Student: The target ends in a phenylalanine, an aromatic ring at the very tip of the chain. What is this protein, and what is paired with it?

Tutor: It is an RNA-binding S4 domain-containing protein from Spirochaetota, possibly just one domain of it, and the binder is a nanobody.

Student: Here is the target: MRIDKFLKISLIFKTRSSGDKLIDDNRVFINNKPTKSSSTVKIGDTILIITTDKKTTYQVKQILEKNVSKELAKTMYEIINEESNEF

And the starting nanobody: QVQLVESGGGSVQAGGSLRLSCAASGRTKRLLMVAWFRQAPGKERENVAVINLVFNRTYYAESVKGRFTISRDNAKNTVYLQMNSLKPEDTAVYYCAAGKRFADTGTRPEDYDYWGQGTQVTVSS

Predicted structure:
């Protein structure tokens, strides 16, 4: 599944455009490598996302594509680390 | 949006040490990369050291490896360059640079969005 679609369906981002901006700024990493919106994710991959305030590492647990409820979206990933950004 | 102020430059004899500081203010939490560059008269600006704030990884130019150390103090919003075993060829204006975008090694000036005014380092024989 494309990373931009994964982040939208999993509700890690509310909109595709907010995810695309972070990807364009090299703030989204798959397995510690910067990624493009078209990059694919697989079960077991780690996704690092760096916002203004924090960095959060997600592990992909399952990939769901259609009619994903809010409850099912949470099952798509696990947060394995979260830290505040510091200079 | 981010201001960088270098300090700690000066004159020393060859073999001496200096510690440069880069104090950052403004929207510093958005920064992903910090580096030191230097420029000697008649030469192009060159990378000296990089610290990647995402993975806490460092890179050093070959000419300074083993002699210079880049480090940071999060509480003070400050990055340091410890310069040991200084040589006359280290004489230059040293610039601190910071970037909002991740770069793999971060050795190019184009990788950086914010620059300090520079501090002079002079190493005499």
């Amino acid at each position: 599944m494309r990373i931009d679609k994964f982040l939208k369906i999993s509700l890690i981002f509310k909109t595709r455009s907010s995810g695309d901006k972070l990807i364009d700024d090299n703030r989204v990493f798959i397995n510690n490598k910067p990624t493009k919106s078209s990059s694919t994710v697989k079960i077991g991959d780690t996704i690092l996302i760096i916002t203004t305030d924090k960095k959060t590492t997600y592990q992909v647990k399952q990939i769901l594509e259609k009619n994903v409820s809010k409850e099912l979206a949470k099952t798509m990933y696990e947060i394995i680390n979260e830290e505040s950004n510091e200079f | 949006q981010v201001q960088l102020v270098e300090s700690g430059g000066g004159s020393v004899q060859a073999g001496g040490s200096l510690r440069l500081s880069c104090a950052a203010s403004g929207r510093t939490k958005r920064l992903l990369m910090v580096a030191w560059f230097r420029q000697a008269p008649g030469k192009e600006r060159e990378n000296v050291a990089v610290i990647n704030l995402v993975f806490n990884r460092t890179y050093y130019a070959e000419s300074v490896k083993g002699r210079f150390t880049i480090s940071r103090d999060n509480a003070k919003n400050t990055v340091y360059l410890q310069m040991n075993s200084l040589k006359p060829e280290d004489t230059a204006v040293y610039y601190c640079a910071a970037g909002k975008r991740f770069a793999d090694t971060g050795t190019r000036p184009e990788d950086y969005d914010y620059w300090g005014q520079g501090t002079q380092v002079t190493v005499s024989s």

Tutor: Numbering runs sequentially along each chain, with no antibody scheme. All structures and binding effects here are computed, and none has been tested experimentally. Each mutant is compared with the baseline, the best design so far.

Student: What does L32→I do in the nanobody's CDR1?

Tutor: Computed binding goes down sharply. L32 lies against the target's R27 and I50, and the mutant cannot be placed reliably. Isoleucine is just as greasy but branches nearer the backbone, so shape probably matters here.

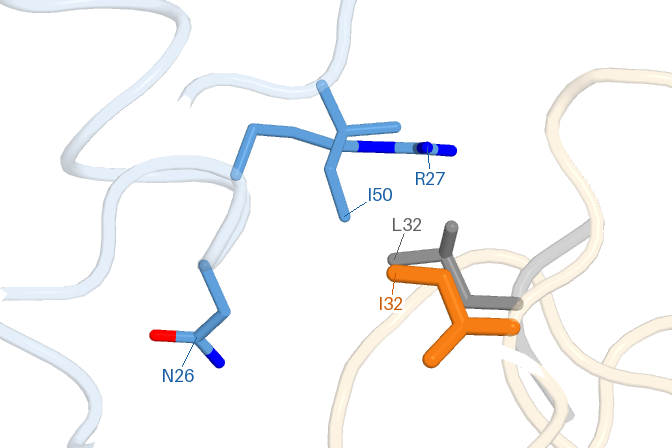
L32→I beside the target's N26, R27 and I50, with the old side chain gray, the new one orange and target residues blue. These views use one predicted model apiece and draw its polar contacts as dashes; a bond that most other predictions lack is treated as absent in the text.

Student: And K100→H in CDR3?

Tutor: The predicted effect is neutral, so the baseline stays. K100 hydrogen-bonds through its backbone to the target's R27, whereas histidine only grazes D25 and R27. Contact with the target's terminal F87 shifts from binder V34 to N74.

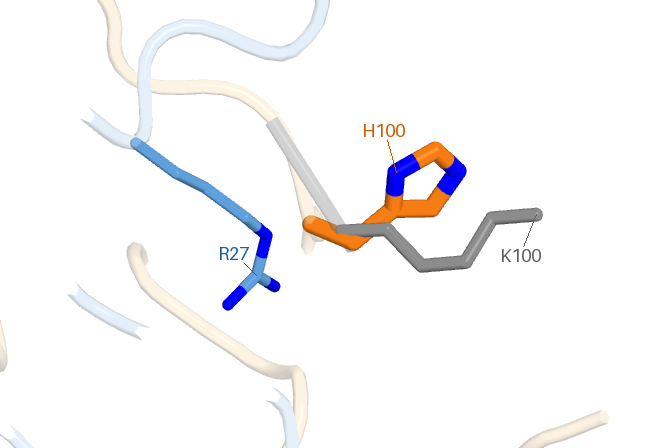
K100→H near the target's R27.

Student: What about F55→Y in CDR2?

Tutor: It underperforms in silico. F55 rests on the target's F29, N32 and L48, and tyrosine leaves the binding pose uncertain. Its hydroxyl may be unwelcome on this largely hydrophobic patch.

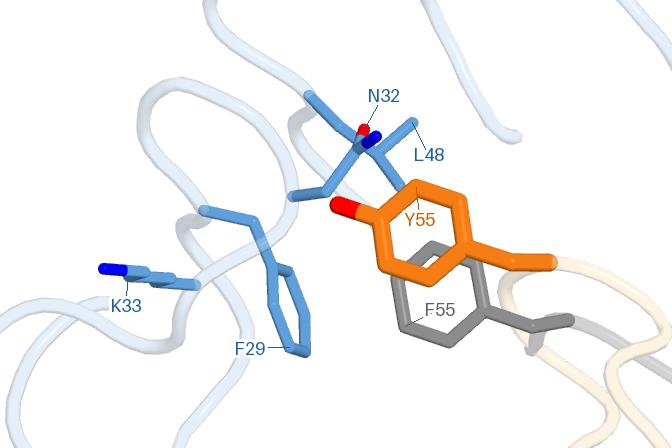
F55→Y with the target's F29, N32, K33 and L48.

Student: How does R30→G fare in CDR1?

Tutor: The predicted effect is negative. R30 hydrogen-bonds to the target's R27 through its backbone, which glycine could also do, yet no dependable complex emerges. Losing the side chain may loosen the loop.

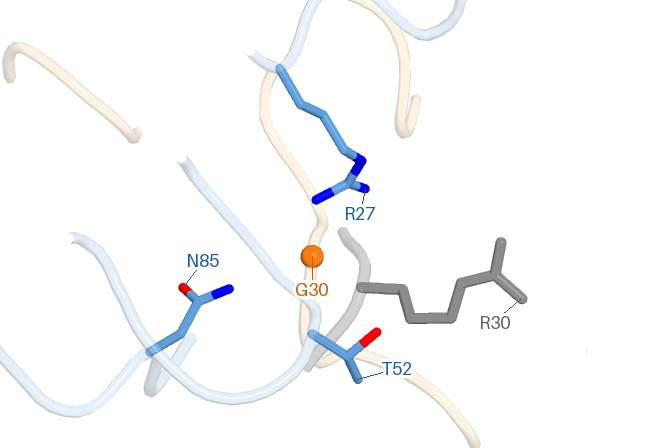
R30→G near the target's R27, T52 and N85.

Student: And V34→R, also in CDR1?

Tutor: Computed binding goes down. V34 touches the ring of the target's F87, and with arginine the placement becomes doubtful. A long, charged side chain probably suits that hydrophobic contact poorly.

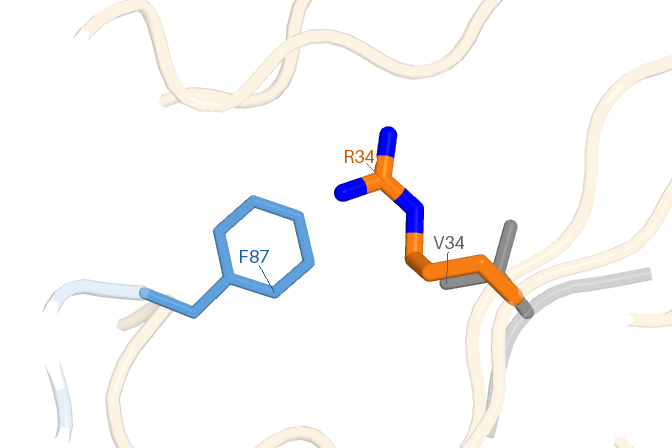
V34→R beside the target's F87.

Student: What happens with F55→L?

Tutor: It underperforms badly in silico, with no trustworthy pose. Leucine stays hydrophobic but lacks the flat ring that covers the target's F29, N32 and L48, which suggests greasiness alone is insufficient.

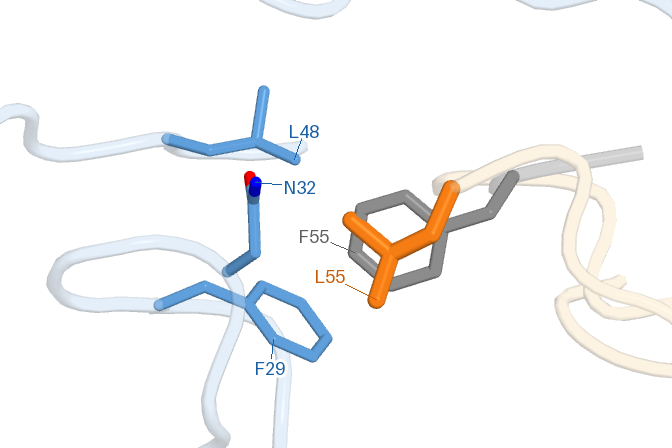
F55→L with the target's F29, N32 and L48.

Student: Suppose T28→L in CDR1 comes together with L53→P and F55→V in CDR2?

Tutor: The predicted effect is strongly negative, and the model cannot settle on a complex. In the baseline, T28 and L53 both touch the target's F87, and L53's backbone hydrogen-bonds to its K55. Proline constrains that backbone and valine removes the ring at 55, but the blame cannot be apportioned.

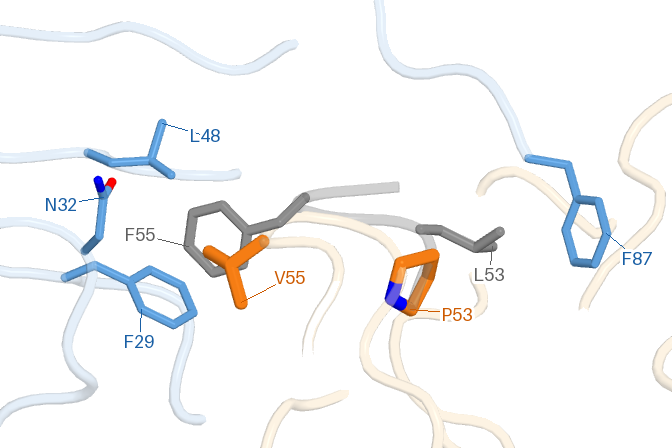
F55→V and L53→P with the target's F29, N32, L48 and F87.

Student: What does F102→Y do in CDR3?

Tutor: Computed binding goes up, and this becomes the baseline. Both residues lie against the target's F29 and P34 and make a backbone hydrogen bond to N26. The hydroxyl may suit the polar surroundings, but the unchanged contacts don't explain the gain.

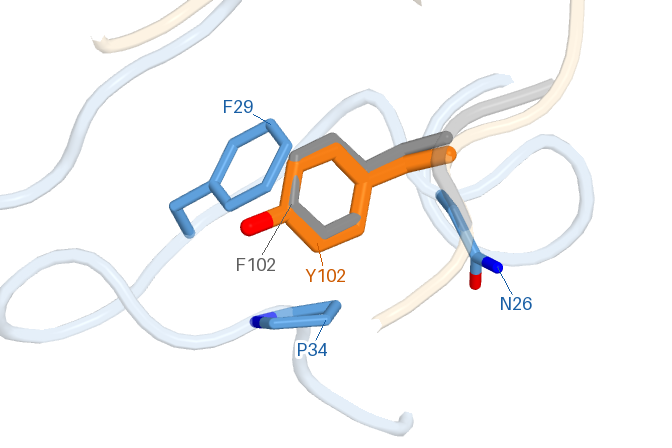
F102→Y with the target's N26, F29 and P34.

Student: And R30→W?

Tutor: It outperforms the baseline in silico and is carried forward. Tryptophan keeps the backbone bond to the target's R27 and adds packing against R27, T51 and T52. That broad ring probably outweighs the contacts lost between binder V54 and target F29, and binder N74 and target E86.

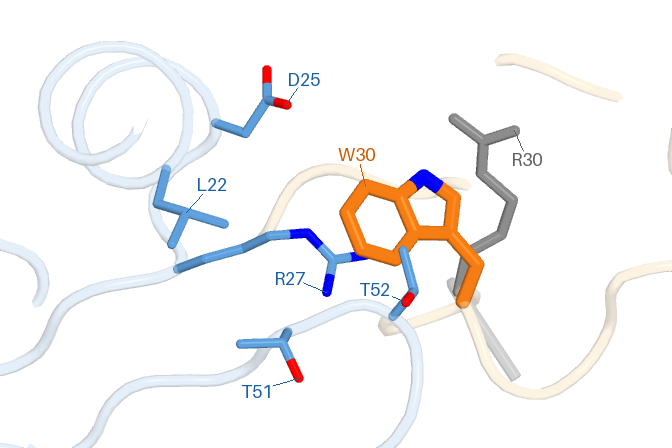
R30→W among the target's L22, D25, R27, T51 and T52.

Student: What about V34→L, F55→W and K100→H together?

Tutor: The predicted effect is positive, and all three join the baseline. Each keeps its target partners: F87 for L34, F29, N32 and L48 for W55, and R27 for H100. Binder T28 and K29 gain hydrogen bonds to the backbone of the target's tail, at F87 and N85, though K29 and N77 lose some packing there. No single mutation can take the credit, and K100→H alone was neutral on an earlier baseline.

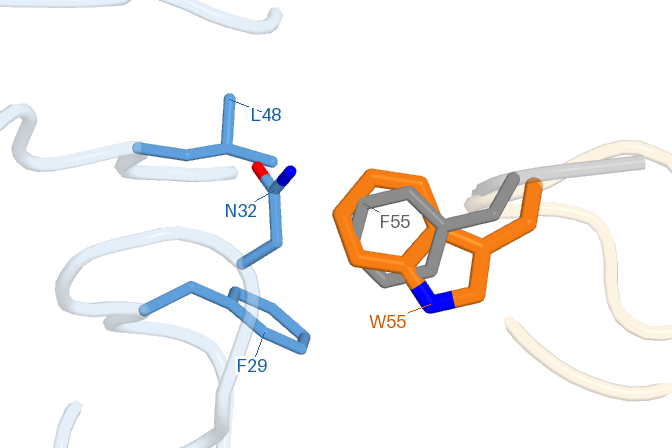
F55→W with the target's F29, N32 and L48.

Student: How does L34→W fare?

Tutor: Computed binding goes down steeply. Leucine touches the target's F87, but tryptophan finds no lasting partner, and binder T28 and K29 lose hydrogen bonds to the tail. The ring is probably too bulky to let F87 settle.

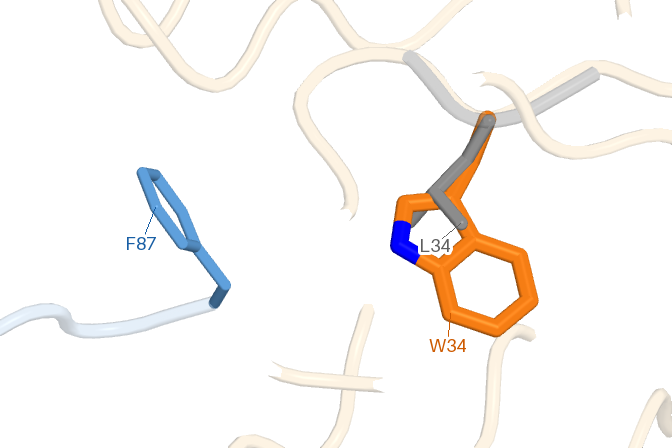
L34→W beside the target's F87.

Student: And L32→W?

Tutor: It underperforms by a wide margin in silico. Leucine's fit against the target's R27 and I50 gives way to an unreliable pose. Taken with isoleucine, this suggests a space particular about both size and shape.

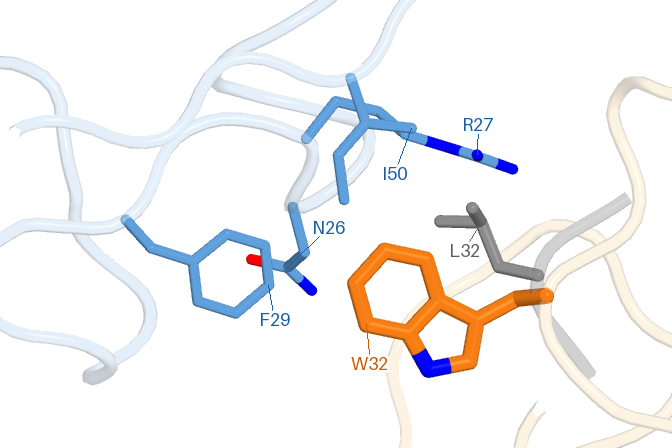
L32→W with the target's N26, R27, F29 and I50.

Student: What does N52→E do in CDR2?

Tutor: Computed binding goes up, giving a new baseline. Neither residue makes lasting contact with the target. Binder K29 regains packing on the target's N85 and binder L53 its backbone bond to K55, while W55 loses touch with L48. The benefit seems indirect, and its cause is unclear.

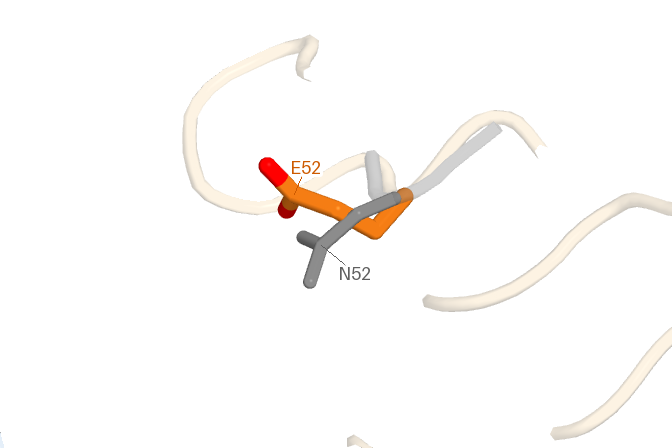
N52→E, with no target residue near enough to be drawn.

Student: What about L31→P in CDR1?

Tutor: The predicted effect is heavily negative. Proline still touches the target's F87, as leucine does, but binder K29 loses its hold on N85 and binder L53 leaves F87. Contacts form elsewhere, so proline may be reshaping the loop at the tail's expense.

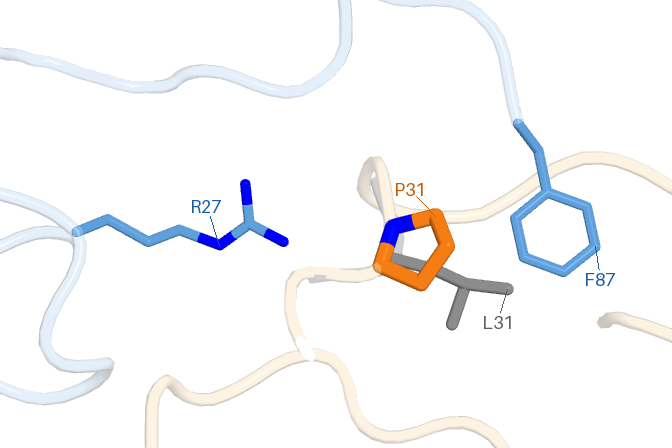
L31→P near the target's R27 and F87.

Student: And R101→V in CDR3?

Tutor: It underperforms in silico. Arginine lies against the target's D25, and valine touches both D25 and N26. Despite that wider contact, losing a positive charge beside an aspartate may be the cost.

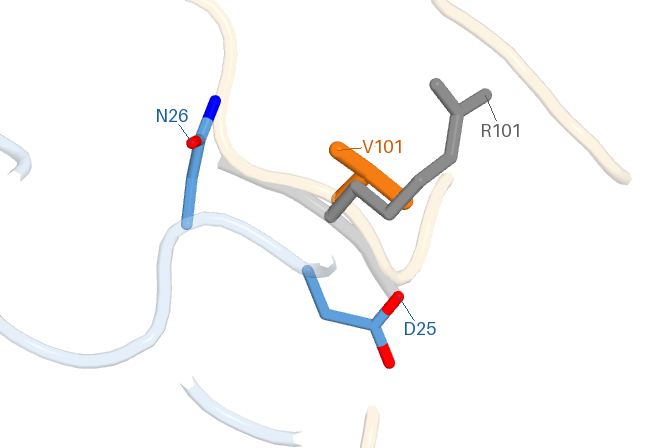
R101→V beside the target's D25 and N26.

Student: What happens with L31→S?

Tutor: Computed binding goes far down. Where leucine presses on the target's F87, serine only brushes F87 and R27. Binder T28 and K29 lose bonds to the tail, and new ones from binder R72 and R101 don't compensate. As with proline, the tail seems to miss leucine's support.

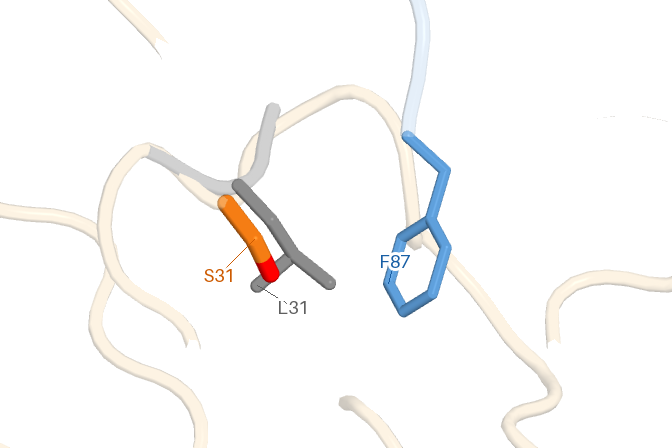
L31→S beside the target's F87.

Student: Suppose W30→G, L34→M and L53→F are combined?

Tutor: The predicted effect is negative. M34 and F53 still touch the target's F87. Glycine keeps the backbone bond to R27 and adds one to T52, but gives up tryptophan's packing on L22, R27, T51 and T52. Binder T28 and K29 lose tail bonds, although binder R72 gains a salt bridge to E86. The missing ring is a plausible cause, but it isn't isolated.

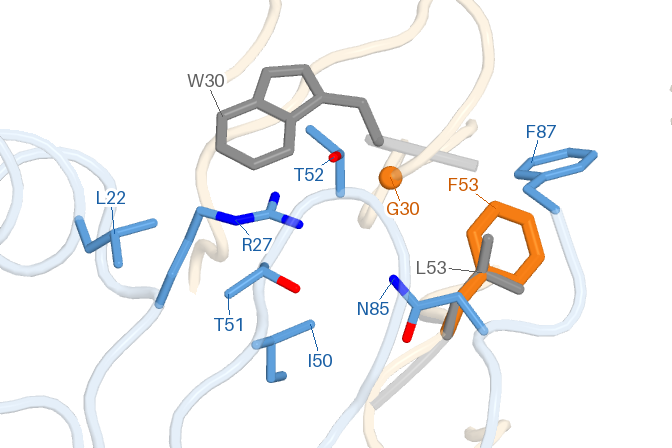
W30→G and L53→F with the target's L22, R27, I50, T51, T52, N85 and F87.

Student: And K29→R, L32→Y and W55→V together?

Tutor: That mutant underperforms severely in silico, with no credible placement. In the baseline, K29 bonds to the target's N85 and E86, L32 meets R27 and I50, and W55 covers F29 and N32. The latter two positions have already proved sensitive, so this says little about arginine at 29.

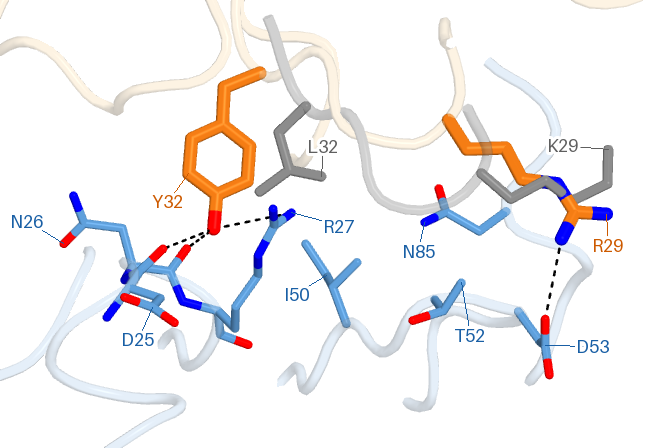
K29→R and L32→Y with the target's D25, N26, R27, I50, T52, D53 and N85.

Student: What does Y102→V do?

Tutor: Computed binding goes down markedly. Tyrosine lies against the target's N26, F29 and P34, with backbone bonds to D25 and N26. Valine keeps only the F29 contact, so a ring is probably needed to span this surface.

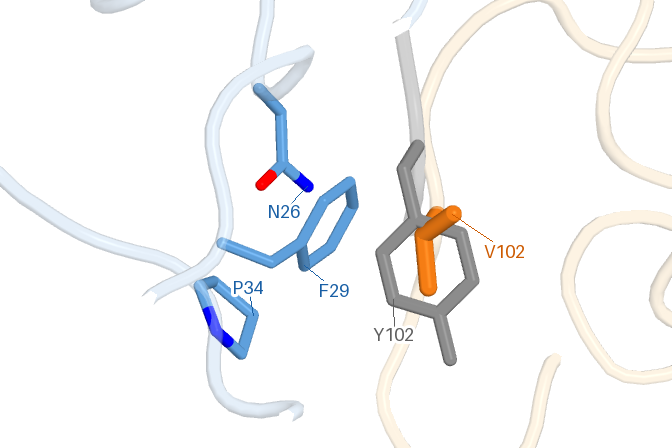
Y102→V with the target's N26, F29 and P34.

Student: Which design comes out best overall?

Tutor: The one carrying R30→W, V34→L, N52→E, F55→W, K100→H and F102→Y. It far outperforms the start in silico, and its interface is modelled with confidence.

Its sequence is: QVQLVESGGGSVQAGGSLRLSCAASGRTKWLLMLAWFRQAPGKERENVAVIELVWNRTYYAESVKGRFTISRDNAKNTVYLQMNSLKPEDTAVYYCAAGHRYADTGTRPEDYDYWGQGTQVTVSS

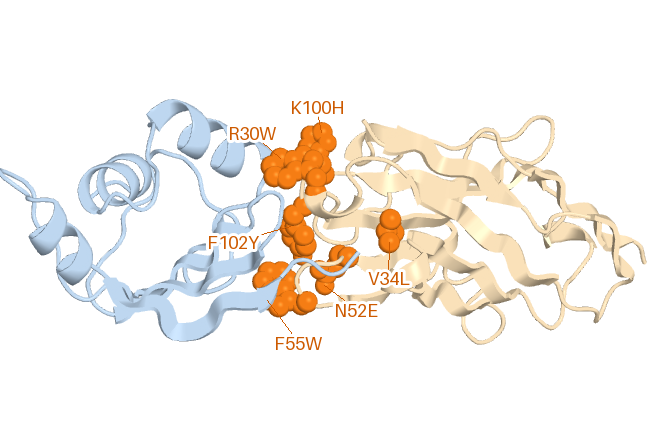
The whole final complex, with the target pale blue, the binder pale orange and side chains that differ from the start as orange spheres.

Student: So what does this target want from a binder?

Tutor: The predictions favor a snug cradle for the target's F87: leucine at binder 31 and a modest aliphatic residue at 34, with L53 and framework residues around them, while T28 and K29 hydrogen-bond to the tail.

They also favor aromatic rings on either side of the target's F29, with tryptophan or phenylalanine at binder 55 and tyrosine at 102. Around the target's R27, they prefer tryptophan at binder 30 and leucine at 32. Arginine at 101 suits the target's D25, and glutamate at 52 seems to help indirectly.

They argue against arginine or tryptophan at binder 34, proline or serine at 31, glycine at 30, isoleucine or tryptophan at 32, tyrosine at 55, and trading the rings at 55 or 102 for smaller aliphatic side chains.